Biochemist: Which surface of the target, a WGR domain-containing protein, does this antibody Fv cover? Here are the sequences, numbered sequentially along each chain.

Target: MSNIGFRPGVPASTEDDFEVLTSYRLKGYRRFFGRLRVVRKTDGKMLYPFEGAEDIGPFATQTEALAAAQIYGERIVEGDLANPEF

Starting Fv: VH: QVQLQQSGPRLVRPSQTLSLTCAISGDSVDNLAHLWSWIRQSPSRGLEWLGRTYYVVGWFNDYAVSVKSRITVNPDTSRNQFTLQLNSVTPEDTALYYCAREAIVLGSFSYYFDYWGQGTLVTVSS VL: QSALTQPASVSGSPGQSITISCTGTSSDVGRLRYVSWYQQHPDKAPKVLLYEVSKRPSGVSSRFSGSKSGNTASLTISGLQAEDQADYHCSSRGSGFQTVFGGGTKLTVL

The predicted pose of the binder on its target:
Amino acid sequence: MSNIGFRPGVPASTEDDFEVLTSYRLKGYRRFFGRLRVVRKTDGKMLYPFEGAEDIGPFATQTEALAAAQIYGERIVEGDLANPEF
Amino acid sequence: QVQLQQSGPRLVRPSQTLSLTCAISGDSVDNLAHLWSWIRQSPSRGLEWLGRTYYVVGWFNDYAVSVKSRITVNPDTSRNQFTLQLNSVTPEDTALYYCAREAIVLGSFSYYFDYWGQGTLVTVSS
Amino acid sequence: QSALTQPASVSGSPGQSITISCTGTSSDVGRLRYVSWYQQHPDKAPKVLLYEVSKRPSGVSSRFSGSKSGNTASLTISGLQAEDQADYHCSSRGSGFQTVFGGGTKLTVL
Repeated sequence: MSNIGFRPGVPASTEDDFEVLTSYRLKGYRRFFGRLRVVRKTDGKMLYPFEGAEDIGPFATQTEALAAAQIYGERIVEGDLANPEF
Repeated sequence: QVQLQQSGPRLVRPSQTLSLTCAISGDSVDNLAHLWSWIRQSPSRGLEWLGRTYYVVGWFNDYAVSVKSRITVNPDTSRNQFTLQLNSVTPEDTALYYCAREAIVLGSFSYYFDYWGQGTLVTVSS
Repeated sequence: QSALTQPASVSGSPGQSITISCTGTSSDVGRLRYVSWYQQHPDKAPKVLLYEVSKRPSGVSSRFSGSKSGNTASLTISGLQAEDQADYHCSSRGSGFQTVFGGGTKLTVL
């Protein structure tokens, strides 16, 4: 019973061990927001979104919103590779 | 048309701070599609990426491990430029310094340098 | 030393094809699916030829092509011309949002 609720995370080895999904949401005239989901595939941990995550936006174009979501996703992946969150 | 124009002193004494400026025309330093880098070139080390600055929801910096304790790259939106400061220089910091723009490849973790400044040869010598 | 290994020099005659290699040595450095290639003439800034291994930006001749196999990316220049005489650099991503360059290759057109 002492270990039933404990499951150590499995760190990623490369960026291929993550699923990074980017999209955008239009919320008003020329008000685009990036949408981002980052999942570590080795153990299924959702790294983004997290509690208190700020909006990615607003931006004037969908291209800007997608670029921002991509950059955020890349930073989360690289940060977790360097210092895994568990 | 995008142009990157460099300025700054060409001679710096050991232990001082090397400071260079890259002025941008035809683009904005806070354009979310682009990242802004400093790269140097020497016969012994070839091209060496030093660091970058870029704007997303805020300003971010990435620095090469070899210099991260000494380097600062700062944007200036009011003048549409970005700067390099490299502290505590030695003669090994003598190099041809470039600023460059990186284009983001959507759907990939790939960036490439599509516009470069003219280069500034900086000599570190007493 | 450079994380990406290139031959120091290569040479070819006009009309020939030549290949310049760029070899990564670690998954932490030189992520070859992100390889880009730059041409640099004397006293000039580098100019991008290829990105993402084989993609050409607008305005780059189709004589320049790229590929990868295993830990090696390759730049191929077909129909070699005198103006192709230059230095060629590969670049890729390293871990932690780093950018790395190869040591460079001097191409001589004989």

Structural biologist: Mainly a helix running from target T63 to E78, plus nearby loops. The heavy chain covers a largely hydrophobic stretch around target A67, I71 and Y72, while the light chain meets the acidic target residues E15, D16 and E78. All structures and binding effects here are model predictions, so experiments could show something different.

Biochemist: The starting design is our baseline. Heavy V105 hydrogen-bonds through its backbone to target Q70, and light P57 has no consistent contact. Does heavy V105I + light P57A enhance binding?

Structural biologist: No, predicted binding is about the same, so the baseline stays. Heavy I105 keeps the backbone bond, which probably depends little on the side chain, and light A57 remains uninvolved. Elsewhere, heavy F109 trades target V77 for V20, and light R33 loses its salt bridge to target E15.

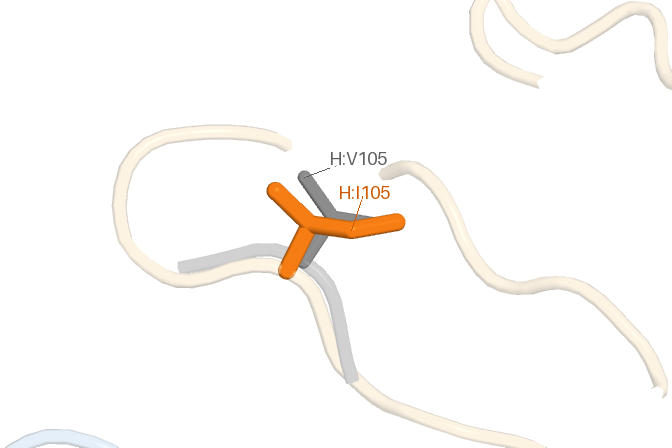
Heavy V105I, with the old side chain gray and the new one orange; target residues, blue in the close-ups, are too distant to appear here. Dashes in these pictures mark polar contacts in a single prediction; the text counts only contacts that most of the models share.

Biochemist: Heavy L106, in CDR-H3, rests against target L66 and A67. With heavy L106G, would you call the design stronger or weaker?

Structural biologist: Much weaker, by prediction, and the model finds no reliable way to place it. Glycine removes the hydrophobic side chain and may also loosen a loop whose backbone bonds to target Q70.

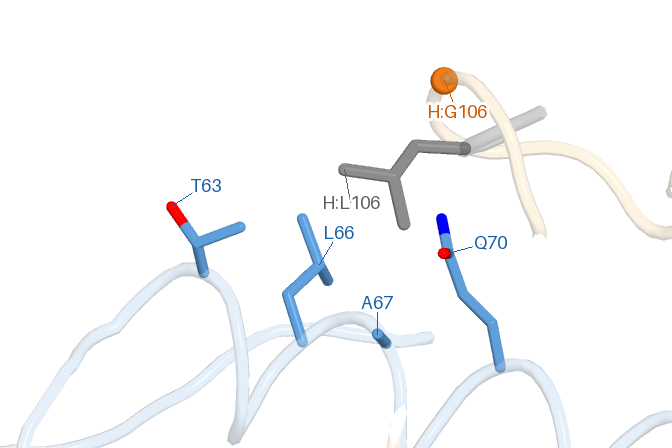
Heavy L106G beside target T63, L66, A67 and Q70.

Biochemist: Light R31, in CDR-L1, lies against target E15 and forms salt bridges with E15 and E78. Does light R31K hurt binding?

Structural biologist: Yes, it is predicted to hurt, and the bound arrangement becomes uncertain. Lysine keeps the charge, so I suspect arginine's reach and broad guanidinium group are better suited to spanning these carboxylates.

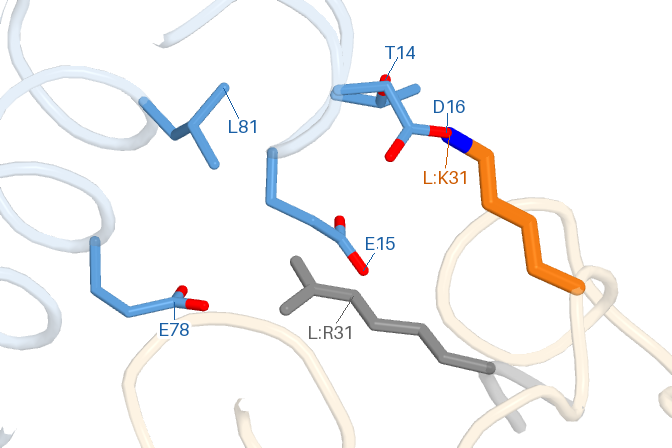
Light R31K, laid onto the baseline's pose, near target E15, D16 and E78.

Biochemist: Light F97, in CDR-L3, leans on target E74 and E78. If light F97E were built, would it beat the baseline?

Structural biologist: Probably not; it is expected to fall short. There is no dependable structure to inspect, but a carboxylate placed among glutamates would likely be repelled.

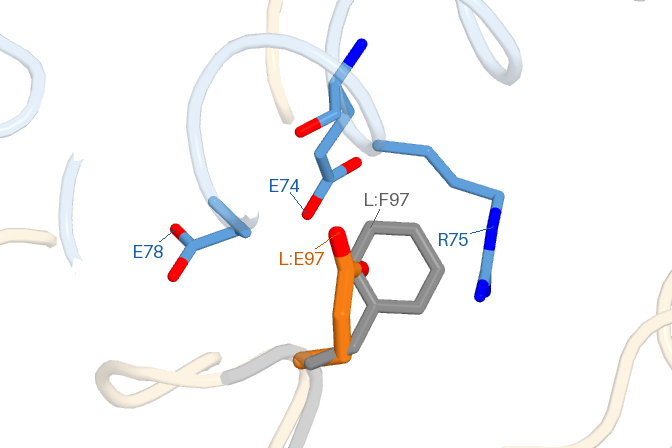
Light F97E with target E74, R75 and E78.

Biochemist: Take that same ring against target E74 and E78. Does light F97M enhance binding?

Structural biologist: Yes, predicted binding improves, and this design becomes the baseline. Light M97 keeps those contacts and also reaches target R75, while heavy F109 picks up target V20. A flexible, uncharged chain may follow the aliphatic stems of these charged residues better than a rigid ring.

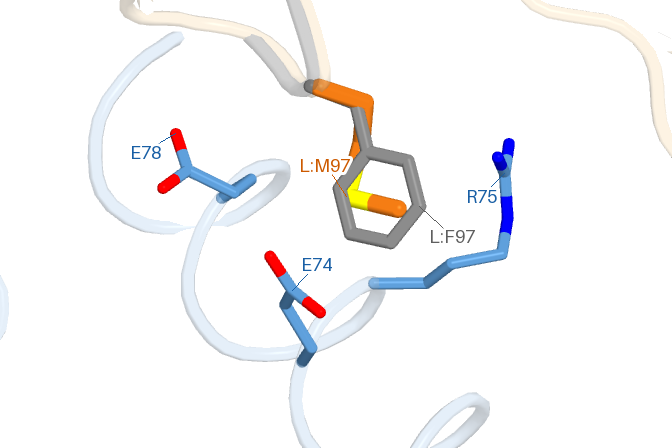
Light F97M with target E74, R75 and E78.

Biochemist: Back to heavy L106, which sits on target L66 and A67. Would heavy L106Y make a stronger or weaker binder?

Structural biologist: Far weaker in the model, with no trustworthy placement. Since glycine also fares badly, the site seems to favor a medium-sized aliphatic group. Tyrosine may be too long, rigid or polar.

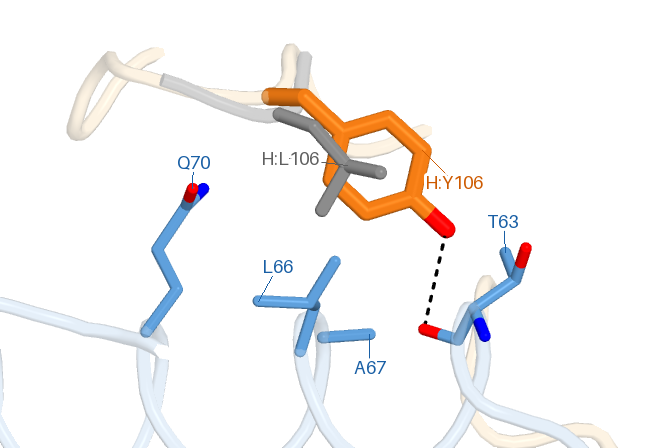
Heavy L106Y beside target T63, L66, A67 and Q70.

Biochemist: Heavy Y54, in CDR-H2, contacts target I71 and R75 and hydrogen-bonds to that arginine. Does heavy Y54W hurt?

Structural biologist: Yes, predicted binding suffers badly, and the pose is unresolved. Tryptophan lacks the hydroxyl that can accept a hydrogen bond from arginine, and its wider ring may crowd the helix.

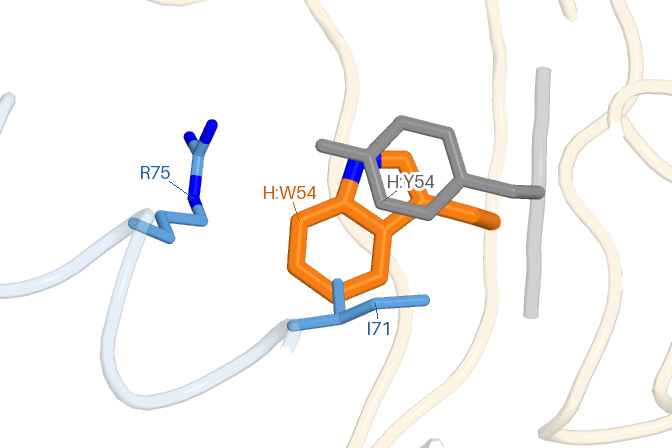
Heavy Y54W next to target I71 and R75.

Biochemist: Heavy F60, in CDR-H2, touches target Y72 and R75. Heavy F109, in CDR-H3, now touches target V20, Q70 and E74. Would heavy F60L + heavy F109P beat the baseline?

Structural biologist: Most likely, yes, by a large predicted margin, so both swaps join the baseline. Each new residue touches less: heavy L60 keeps target R75, and heavy P109 keeps target E74. But CDR-H1 engages more. Heavy L32 gains a backbone hydrogen bond to target E64, heavy A33 meets that same glutamate, and heavy L35 reaches target I71. Shedding bulk or stiffening CDR-H3 may let the antibody settle differently, though I can't credit either swap alone.

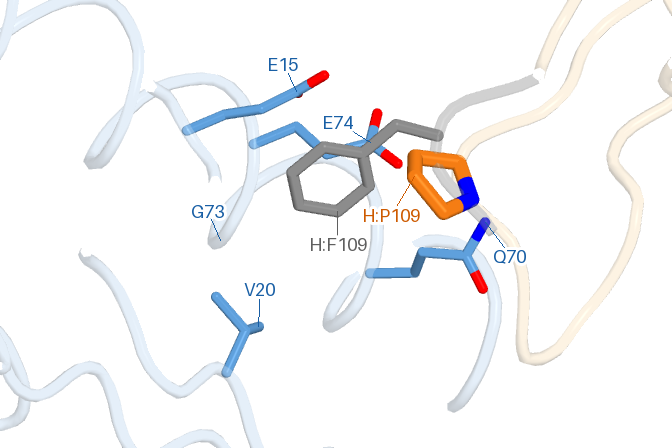
Heavy F109P among target E15, V20, Q70, G73 and E74.

Biochemist: So heavy L35 now rests on target I71. Does heavy L35Y enhance binding?

Structural biologist: No, it sharply reduces predicted binding, and no convincing complex emerges. Heavy Y54, V56 and I104 also gather around target I71, probably leaving little room for another ring.

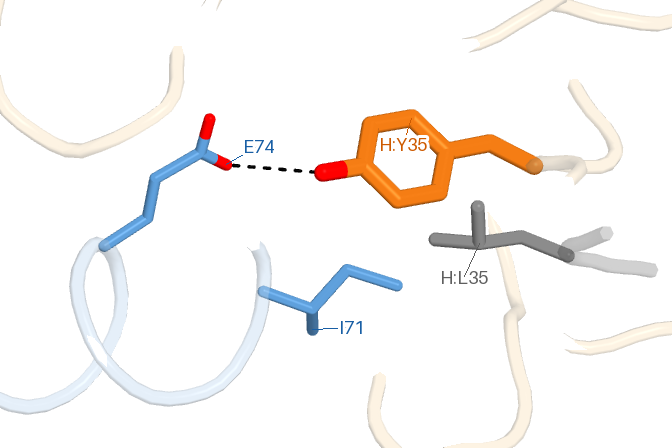
Heavy L35Y near target I71 and E74.

Biochemist: In CDR-H3, heavy I104 contacts target A67 and I71, while heavy Y111 lies on target I71 and E74 and hydrogen-bonds to the latter. Is heavy I104V + heavy Y111V stronger or weaker?

Structural biologist: Weaker, as modelled. Heavy V104 retains its partners, but heavy V111 has no lasting contact, and heavy A33 leaves target E64. Losing the tyrosine's packing and hydrogen bond is a plausible cause, although this design doesn't separate the swaps.

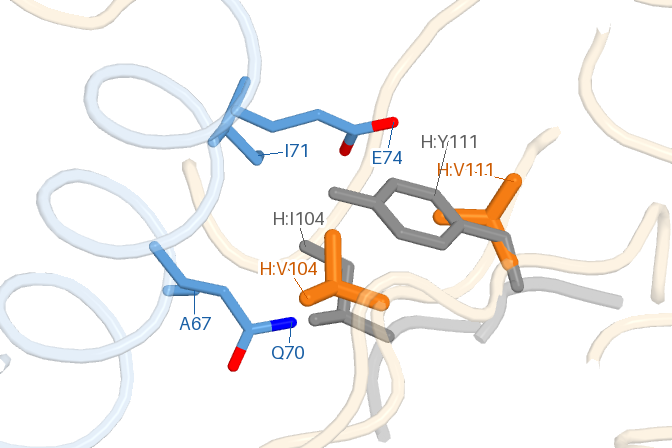
Heavy I104V + heavy Y111V with target A67, Q70, I71 and E74.

Biochemist: Heavy G107 bonds through its backbone to target Q70, and in this baseline light R31 forms a salt bridge with target E78. Does heavy G107S + light R31M hurt binding?

Structural biologist: Yes, the predicted loss is large. Neither new residue holds a stable contact, and heavy L32 and A33 lose their backbone bond and packing, respectively, with target E64, although heavy L106 gains target T63. Removing a positive charge beside the acidic patch could explain it, as could disturbing the loop at the glycine.

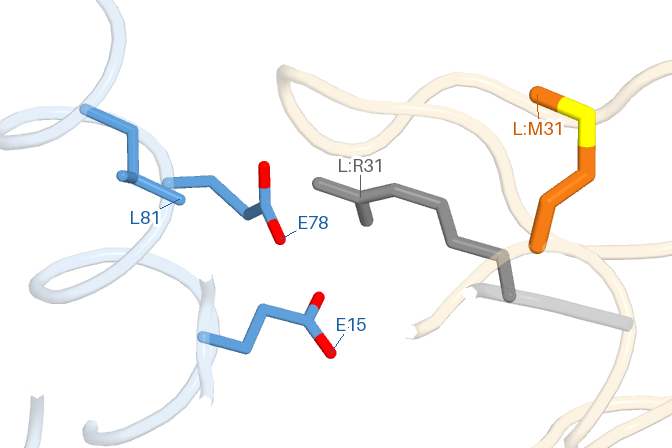
Light R31M near target E15, E78 and L81.

Biochemist: Heavy I104 sits against target A67 and I71. If heavy I104E were built, would it beat the baseline?

Structural biologist: Probably not; it is predicted to fall far short, without a well-defined pose. Burying a charge against nonpolar side chains would likely cost glutamate its hydration and offer nothing in return.

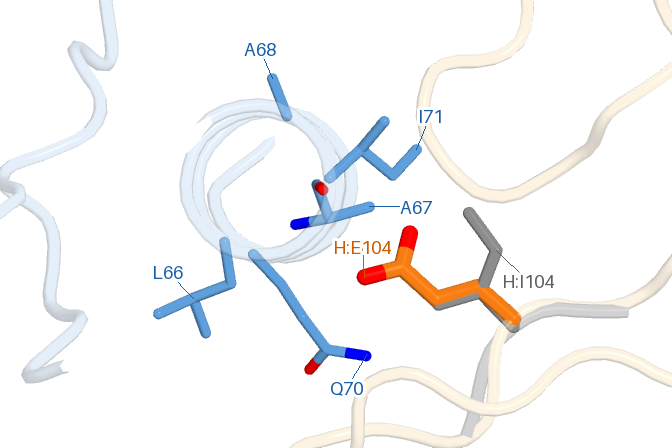
Heavy I104E, laid onto the baseline's pose, beside target A67, Q70 and I71.

Biochemist: Heavy L60 currently touches target R75. Does heavy L60Y enhance binding?

Structural biologist: No, computed binding drops steeply. Heavy Y60 still touches target R75, but the heavy L32 backbone bond and heavy A33 contact with target E64 disappear, and heavy V57 loses target Y72. Those E64 contacts are also absent from the earlier baselines carrying heavy F60, so a ring here may keep CDR-H1 from seating closely.

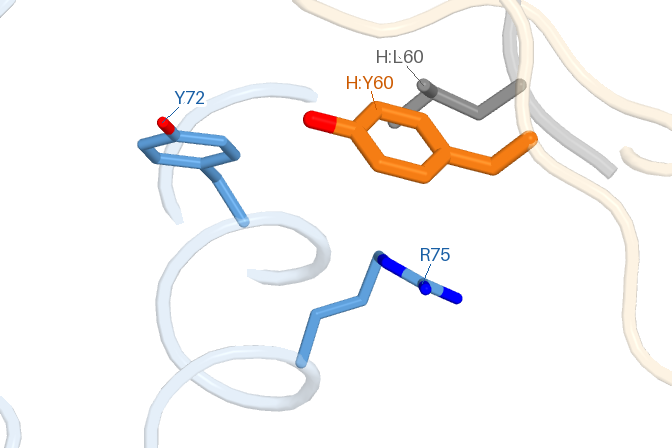
Heavy L60Y next to target Y72 and R75.

Biochemist: Return to heavy G107 and its backbone bond to target Q70. Would heavy G107S alone be stronger or weaker?

Structural biologist: Neither; the prediction is comparable, and the baseline keeps glycine. Serine preserves the backbone bond, though light R93 loses its salt bridge to target E78. The loop apparently tolerates serine, so the earlier paired loss probably comes from light R31M or from the combination.

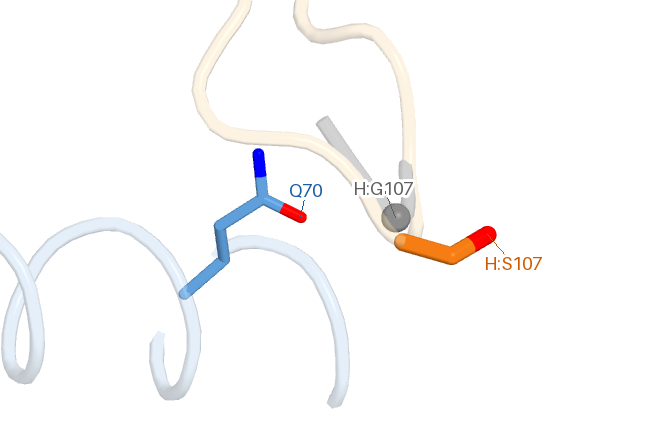
Heavy G107S beside target Q70.

Biochemist: Heavy Y54 lies on target I71 and hydrogen-bonds to target R75, whereas light G30, in CDR-L1, makes no regular contact. Does heavy Y54M + light G30Y hurt?

Structural biologist: Yes, severely, according to the model. Heavy M54 only grazes its old partners, while light Y30 reaches target T14. CDR-H1 also loses the heavy L32 backbone bond and heavy A33 contact with target E64, along with heavy L35's contact with target I71. Together with the tryptophan result, this suggests heavy Y54 matters, but the light swap may contribute.

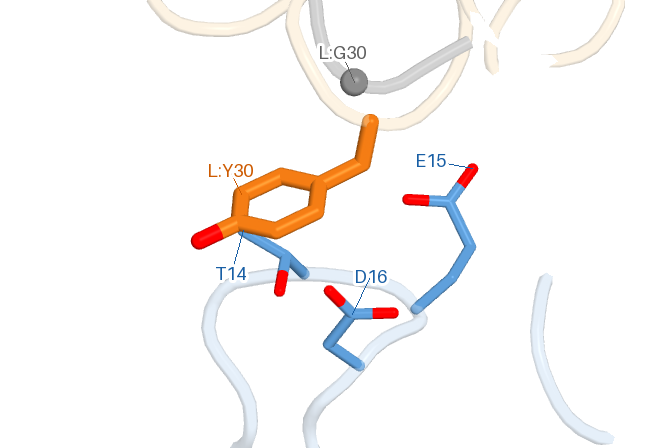
Light G30Y near target T14, E15 and D16.

Biochemist: Heavy L32 contacts target F59 and E64, with its backbone bonded to that glutamate. Would heavy L32A beat the baseline?

Structural biologist: Most likely, yes. It is predicted to bind better and becomes the baseline. Heavy A32 keeps all those contacts and heavy L60 gains target Y72, while heavy A33 leaves target E64 and light R93 loses its bridge to target E78. Leucine's bulk seems unnecessary, but the contacts don't clearly explain the gain.

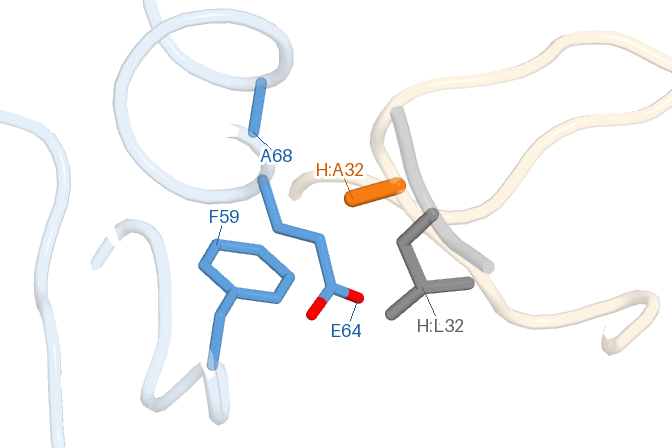
Heavy L32A with target F59, E64 and A68.

Biochemist: Which design ranks best overall?

Structural biologist: The one carrying heavy L32A + heavy F60L + heavy F109P + light F97M. It is predicted to bind far better than the start, with a confidently modelled interface.

Its sequence: VH: QVQLQQSGPRLVRPSQTLSLTCAISGDSVDNAAHLWSWIRQSPSRGLEWLGRTYYVVGWLNDYAVSVKSRITVNPDTSRNQFTLQLNSVTPEDTALYYCAREAIVLGSPSYYFDYWGQGTLVTVSS VL: QSALTQPASVSGSPGQSITISCTGTSSDVGRLRYVSWYQQHPDKAPKVLLYEVSKRPSGVSSRFSGSKSGNTASLTISGLQAEDQADYHCSSRGSGMQTVFGGGTKLTVL

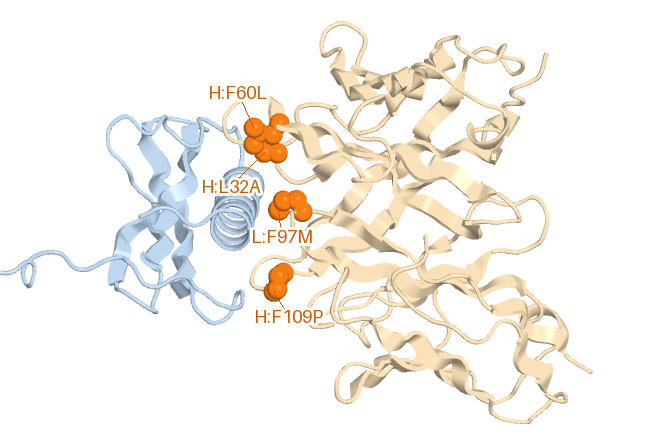
The whole final complex, with the target pale blue, the binder pale orange and side chains that differ from the start as orange spheres.

Biochemist: What does this target want from a binder?

Structural biologist: The predictions favor aliphatic side chains on the helix's nonpolar face: heavy L35, V56 and I104 around target I71, and heavy L106 on target L66 and A67. Polar contacts border that core. The CDR-H3 backbone bonds to target Q70, heavy Y111 to target E74, and heavy Y54 and D62 to target R75. At the acidic patch, they favor arginines, particularly light R31, with flexible, neutral light M97 along target E74, R75 and E78. Alanine suffices at heavy 32, and leucine at heavy 60 does well together with proline at heavy 109.

They argue against tyrosine at heavy 35, 60 or 106, glycine at heavy 106, and glutamate at heavy 104 or light 97. Even the conservative-looking heavy Y54W and light R31K are expected to weaken binding, which suggests that shape and hydrogen-bond geometry matter here alongside charge and hydrophobicity.